Student: The target is a DUF2584 domain-containing protein.

Target sequence: MGMPVEFNTMIVTKGKETRIEENVFELMKDGYRIYPLNIPLEVRKTKDGEKTGTAHVEKLELTDNVTKVTYRLVSLHSTN

Starting minibinder: SFENFKHAMLGSMRELSKYFTLLDISVKPDGDKWKLKIKLKDKESDVEIIITEYFKEESDAELLAKEIKEVFAQN

Predicted starting complex, target first:
Amino acid sequence: MGMPVEFNTMIVTKGKETRIEENVFELMKDGYRIYPLNIPLEVRKTKDGEKTGTAHVEKLELTDNVTKVTYRLVSLHSTN
Amino acid sequence: SFENFKHAMLGSMRELSKYFTLLDISVKPDGDKWKLKIKLKDKESDVEIIITEYFKEESDAELLAKEIKEVFAQN
Repeated sequence: MGMPVEFNTMIVTKGKETRIEENVFELMKDGYRIYPLNIPLEVRKTKDGEKTGTAHVEKLELTDNVTKVTYRLVSLHSTN
Repeated sequence: SFENFKHAMLGSMRELSKYFTLLDISVKPDGDKWKLKIKLKDKESDVEIIITEYFKEESDAELLAKEIKEVFAQN
């Protein structure tokens, strides 16, 4: 009913992200999701996987029970 | 029904108003429907959120737009 919103604390891509600029990606997530917007977030390929990088969310677009997340990678995680 | 959807939507908007400010809200025709577009800004950053909902009747979209404005005016 209405617009149920889920709060997420990390960006989980599952390999479904699309690059739109050198360090900017779009990701479609099912449901309406709100991410913390004032701090860098972990990026992971899977929920239980290792951190692959850090990103800032630049835009969220919510429609048709889908969230399009636009994010900018600010660092890549290296396990040297 | 519209009344049930409206009550649930307003509940969600009250929650979002704790974290976001209302930048803009518009109702425009879109094909044979009416598009309600809501732009919010995070209170702590410059990031924007865009929410879009569609209605068969202009009056439903306009009423919801009016009541959403009232929700955000409380903050």

Tutor: Every structure and outcome here reflects a computed view of the interface, and none is a laboratory measurement.

Student: Binder Tyr19, in the first helix, has no steady target contact. Is Y19L predicted to be beneficial, detrimental or neutral?

Tutor: Strongly beneficial, and this candidate becomes the running best. Leu19 rests against target Phe7, probably fitting that hydrophobic surface better than the larger, more polar tyrosine.

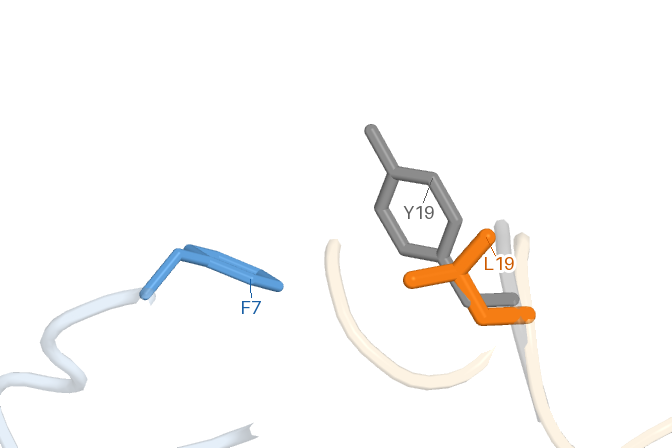
Y19L beside target Phe7, with the old side chain gray, the new one orange and the target blue. Throughout, dashed lines are the polar contacts of just the one model drawn; the discussion ignores those that don't recur across predictions.

Student: Binder Ser12, in the same helix, hydrogen-bonds to the backbone of target Met3. Does S12H give a stronger binder, a weaker one or no change in the prediction?

Tutor: A much weaker predicted binder, with no reliable placement on the target. The rigid ring may be hard to accommodate beside that backbone.

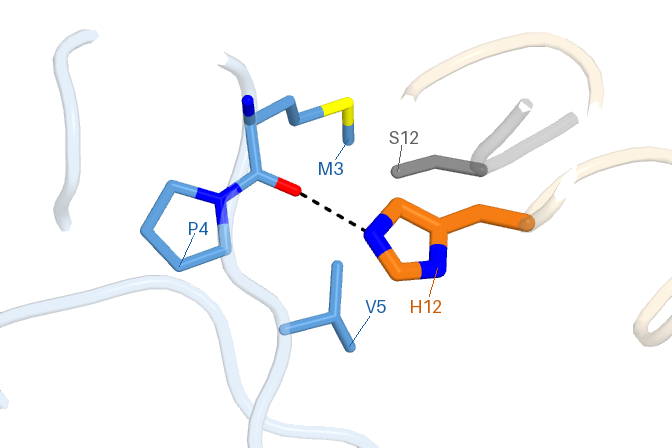
S12H with target Met3, Pro4 and Val5.

Student: Binder Glu48, in the third strand, pairs its backbone with target Leu60. What affinity change is expected for E48I?

Tutor: A large predicted decrease, and the binding arrangement becomes uncertain. Isoleucine could make the same backbone bond, so the contacts don't explain this.

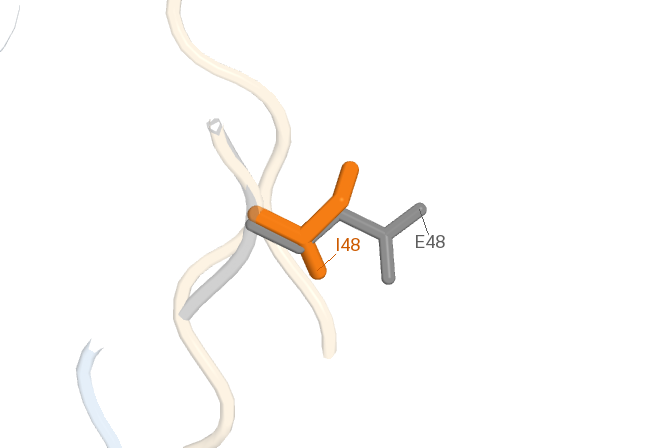
E48I, with no target residue close enough to draw.

Student: Binder Leu16, in the first helix, touches target Ile34. Does L16M, together with E48F at that strand pairing, improve predicted affinity?

Tutor: No, it drops sharply, leaving no dependable model of the complex. Either mutation, or both, could be responsible.

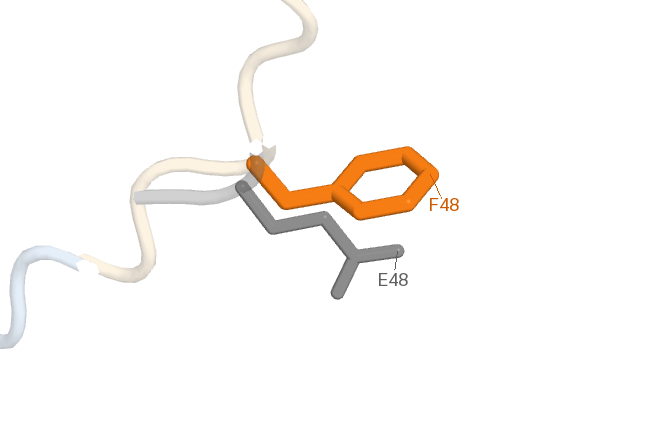
E48F, with no target residue within drawing range.

Student: How does E48G, again opposite target Leu60, affect the computed favorability of binding?

Tutor: It goes far down, and the binder has no clear placement. Glycine may loosen the strand, though that would not account for isoleucine's result.

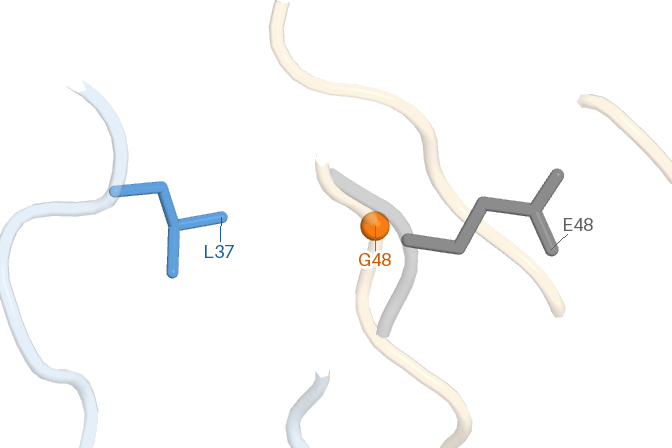
E48G with target Leu37.

Student: Binder Met13, in the first helix, lies against target Met3. Which predicted label suits M13L?

Tutor: Neutral, so the running best keeps methionine. Leu13 has no steady target contact, suggesting that this one contributes little.

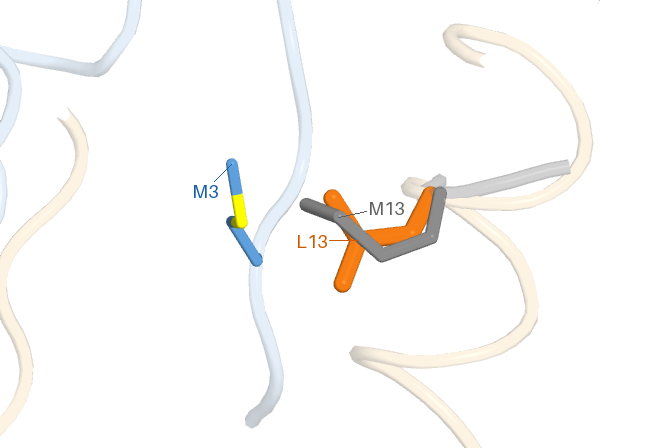
M13L with target Met3.

Student: Binder Ile49, in the third strand, meets target Leu37 and Leu60. Is I49Q modelled as stronger, weaker or unchanged?

Tutor: Much weaker, with no convincing docked arrangement. A polar amide is probably costly to bury between those leucines.

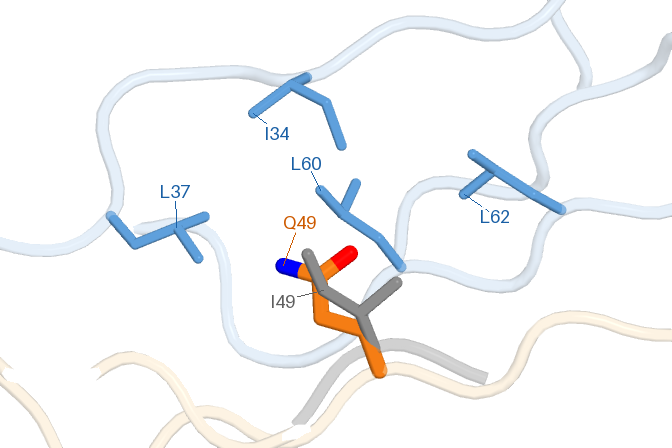
I49Q laid onto the earlier design's pose, with target Ile34, Leu37, Leu60 and Leu62.

Student: Binder Phe20, in the first strand, contacts target Ile34 and Leu37, and binder Asp42, in the second, also touches that leucine. What is expected of F20Y with D42A?

Tutor: A large decrease in predicted affinity, and an uncertain complex. Burying a hydroxyl or shortening residue 42 could each hurt, but their effects can't be separated.

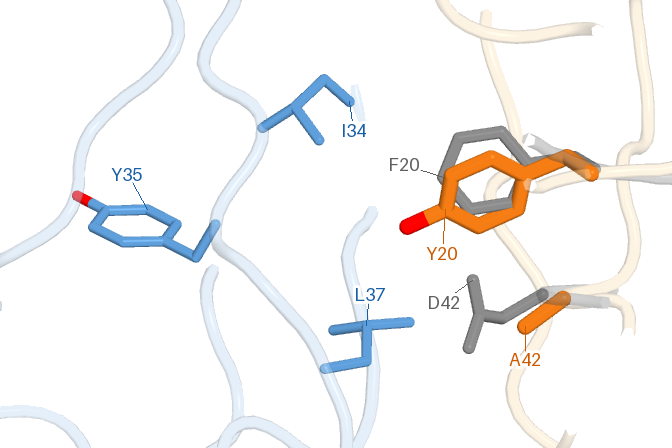
F20Y and D42A with target Ile34, Tyr35 and Leu37.

Student: Binder Glu53, in the third strand, hydrogen-bonds to target Tyr32. Does E53Y improve predicted affinity?

Tutor: No, it falls steeply, and no trustworthy pose emerges. The carboxylate likely suits the target's tyrosine hydroxyl in a way the replacement cannot reproduce.

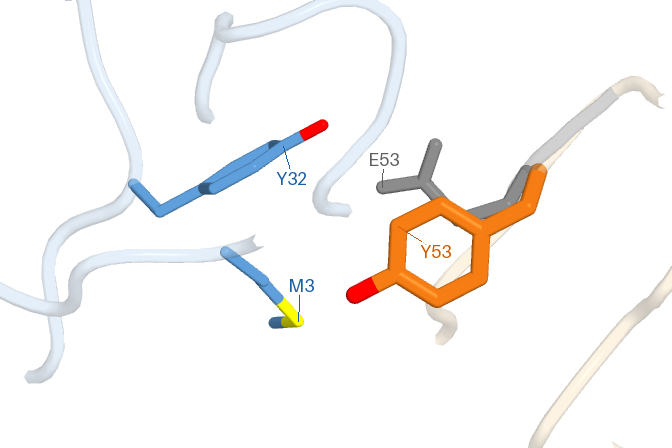
E53Y laid onto the earlier design's pose, with target Met3 and Tyr32.

Student: Binder Val47, in the loop before the third strand, sits against target Leu37 and Glu58. What does V47I do to the computed favorability of binding?

Tutor: It goes down greatly, with the binder's position left in doubt. Perhaps this corner has no room for a larger side chain.

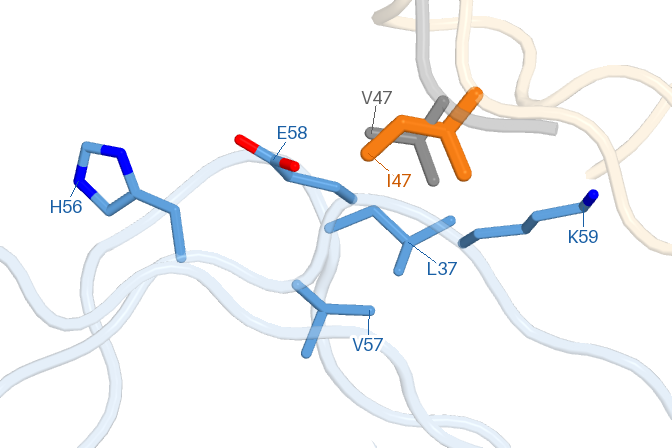
V47I with target Leu37, Val57, Glu58 and Lys59.

Student: Binder Ile51, in the third strand, touches target Met3 and Leu62. Is I51W beneficial, detrimental or neutral in the prediction?

Tutor: Highly beneficial, and it joins Y19L in the running best. Trp51 contacts target Val5, Tyr32 and Leu62, so its broad ring plausibly fills a hollow that isoleucine cannot span. Binder Phe5 now meets target Met3, and binder Ser45 bonds to the backbone of target Leu37. Binder Met13 and Ile50 stop pressing on target Met3 and Glu61, respectively.

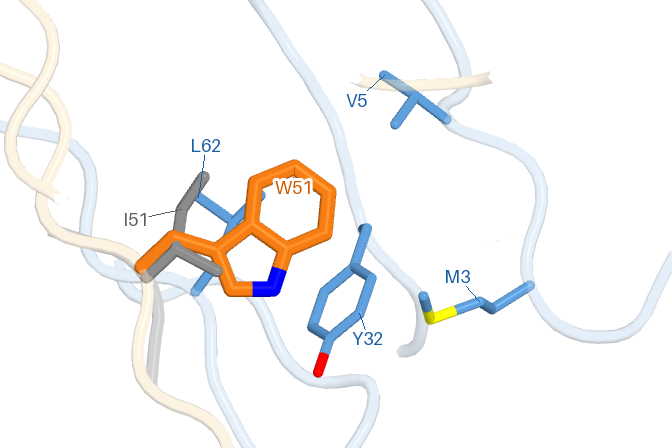
I51W with target Met3, Val5, Tyr32 and Leu62.

Student: Binder Glu48 still pairs with target Leu60. Does E48L sort as a stronger, weaker or unchanged predicted binder?

Tutor: Essentially unchanged, and it isn't kept. The backbone bond persists, and binder Ile50 regains contact with target Glu61. With Trp51 present, the interface may be secure enough to tolerate a mutation here.

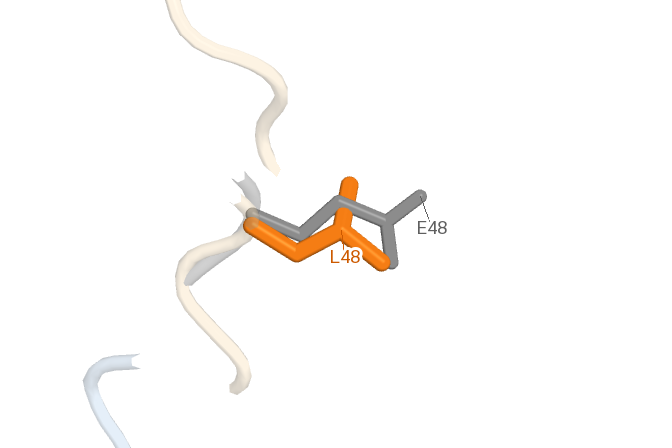
E48L, with no target residue near enough to show.

Student: Binder Ser12 now only grazes target Met3 and Val5. What affinity change is expected for S12E?

Tutor: None to speak of, so serine stays. Glu12 reaches target Val5 while binder Leu16 loses target Ile34, possibly an even trade. Glutamate is more flexible than histidine, but Trp51 could also explain the tolerance.

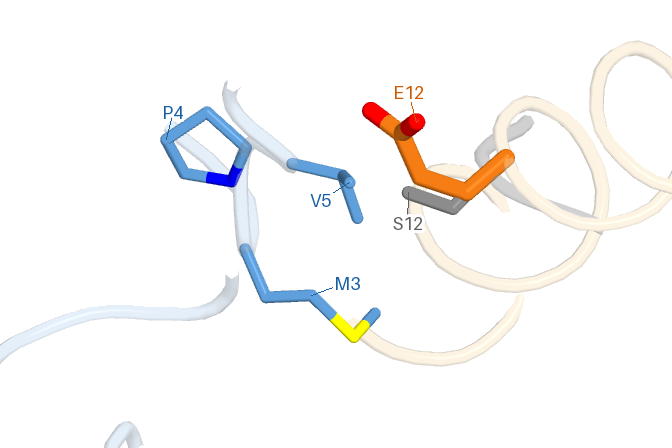
S12E with target Met3, Pro4 and Val5.

Student: Binder Glu15, in the first helix, has no steady contact, while binder Val47 touches target Leu37 and Glu58. Do E15R and V47G together improve predicted affinity?

Tutor: Yes, and both enter the running best. Arg15 lies against target Phe7, and Gly47 only brushes the valine's former partners. Binder Glu48 gains a backbone bond to target Glu58, so a smaller, more flexible residue 47 may let the strand pairing extend, though neither mutation is isolated.

Elsewhere, binder Ile49 shifts from target Leu37 to Ile34, and binder Glu53 settles against target Tyr32. Binder Phe20 and Glu44 lose their packing with target Ile34 and Asn38, respectively.

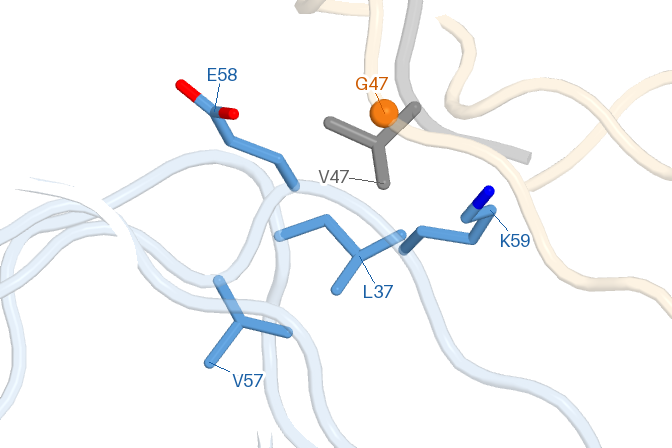
V47G with target Leu37, Val57, Glu58 and Lys59.

Student: Binder Arg15 touches target Phe7, and binder Ile49 touches target Ile34 and Leu60. How do R15E and I49V affect the computed favorability of binding?

Tutor: It is about the same, and the running best stands. Val49 keeps both hydrophobic partners, while Glu15 loses the phenylalanine. Binder Phe20 regains target Ile34, binder Ser45 meets target Asn38, and binder Glu53 stops leaning on target Tyr32. This hints that Arg15 is dispensable, although I49V could mask its loss.

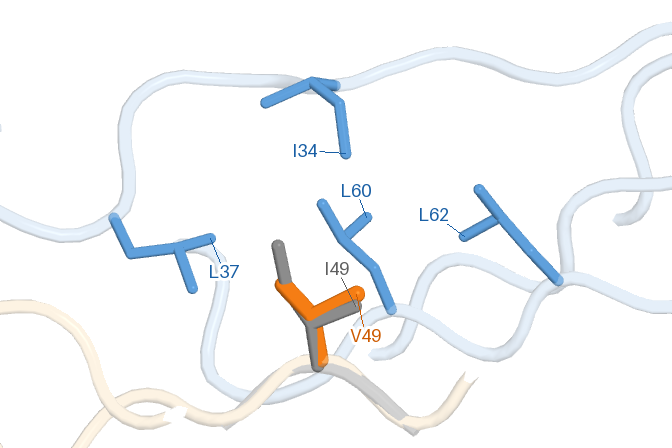
I49V with target Ile34, Leu37, Leu60 and Leu62.

Student: Binder Asp42 rests on target Leu37. Which label does the prediction give D42R?

Tutor: Detrimental. Arg42 hydrogen-bonds to that leucine's backbone, the backbone of binder Asp46 bonds to target Asn38, and binder Ile50 touches target Lys59. However, binder Glu44 and Ser45 lose their bonds to target Asn38 and Leu37. The loop's existing arrangement seems worth more than its replacement.

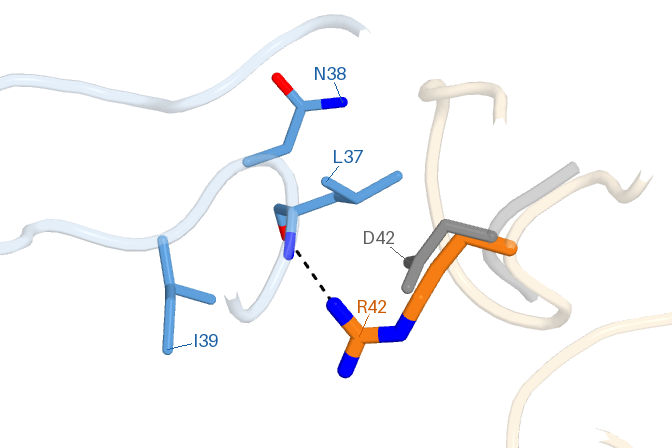
D42R with target Leu37, Asn38 and Ile39.

Student: Binder Thr52, in the third strand, bonds through its backbone to target Leu62 and Thr63. Is T52I modelled as stronger, weaker or no different?

Tutor: No real change, so threonine remains. Ile52 makes the same bonds, presumably because they need only the main chain and both residues suit a strand.

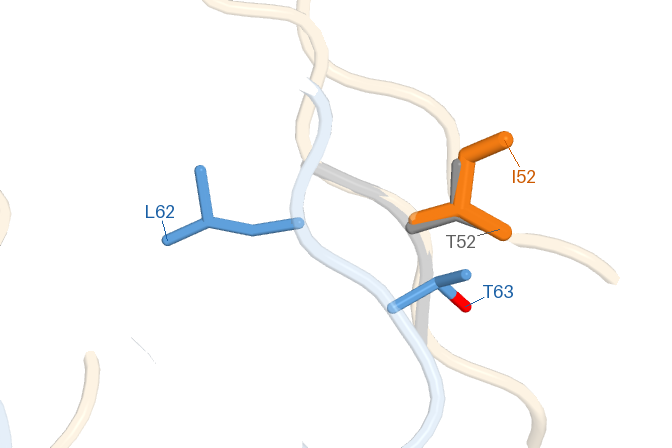
T52I with target Leu62 and Thr63.

Student: Binder Glu53 both touches and hydrogen-bonds to target Tyr32. What is the expected affinity change for E53L?

Tutor: A decrease. Leu53 still touches the tyrosine but cannot make the bond. As with E53Y, losing the carboxylate is a likely cause.

Other contacts move too. Binder Leu16 gains target Phe7, binder Ser45 switches its bond from target Leu37 to Asn38, and binder Asp42 and Glu44 lose their respective holds on those two residues.

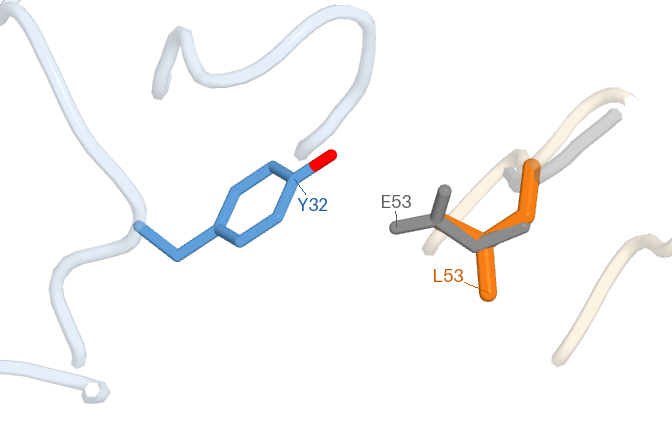
E53L with target Tyr32.

Student: Binder Glu48 now pairs its backbone with target Glu58 and Leu60. Does E48I improve predicted affinity in this setting?

Tutor: No, it holds steady, and glutamate stays. Ile48 preserves the pairing and touches target Lys59. The same mutation is very damaging in the earlier candidate, so its effect apparently depends on how well the rest of the interface holds.

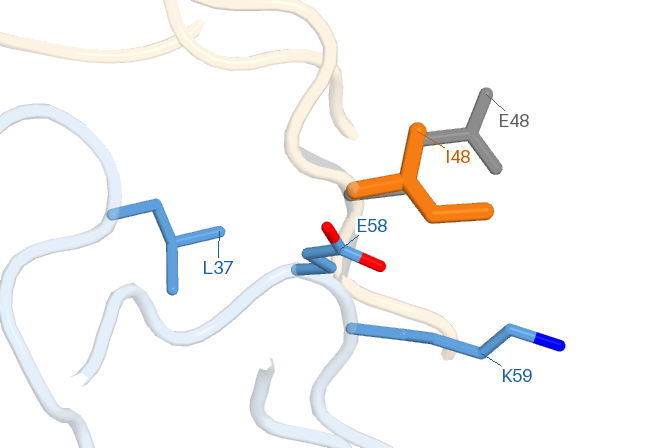
E48I with target Leu37, Glu58 and Lys59.

Student: Which candidate ranks best overall?

Tutor: The one carrying E15R, Y19L, V47G and I51W. It is predicted to bind far better than the start, with a confidently modelled interface.

Its sequence: SFENFKHAMLGSMRRLSKLFTLLDISVKPDGDKWKLKIKLKDKESDGEIIWTEYFKEESDAELLAKEIKEVFAQN

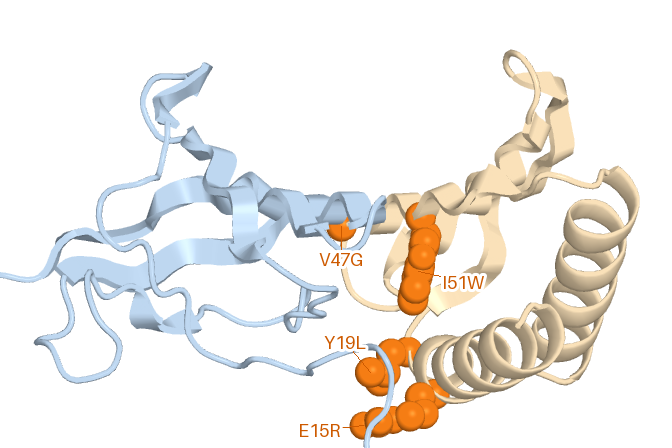
The whole final complex, with the target pale blue, the binder pale orange and the side chains that differ from the start as orange spheres.

Student: What does this target want from a binder?

Tutor: The predictions favor a binder strand whose backbone, at positions 48, 50 and 52, pairs with target Glu58, Leu60 and Leu62. Along it, they favor isoleucine or valine at 49 against target Ile34 and Leu60, tryptophan at 51 among target Val5, Tyr32 and Leu62, and glutamate at 53 to hydrogen-bond with that tyrosine.

Around the strand, binder Leu16 and Phe20 cover target Ile34 and Leu37, while binder Asp42, Glu44 and Ser45 hold the target loop at Leu37 and Asn38. Leucine is much preferred to tyrosine at binder position 19, although its contact with target Phe7 is not a steady feature of the final complex. Binder Arg15 touches that ring there, and is favored together with Gly47.

In the binder, the predictions argue against glutamine at 49, histidine at 12, a larger residue at 47, arginine at 42 and giving up the carboxylate at 53. They tolerate leucine or isoleucine at 48 only in candidates that already carry Trp51.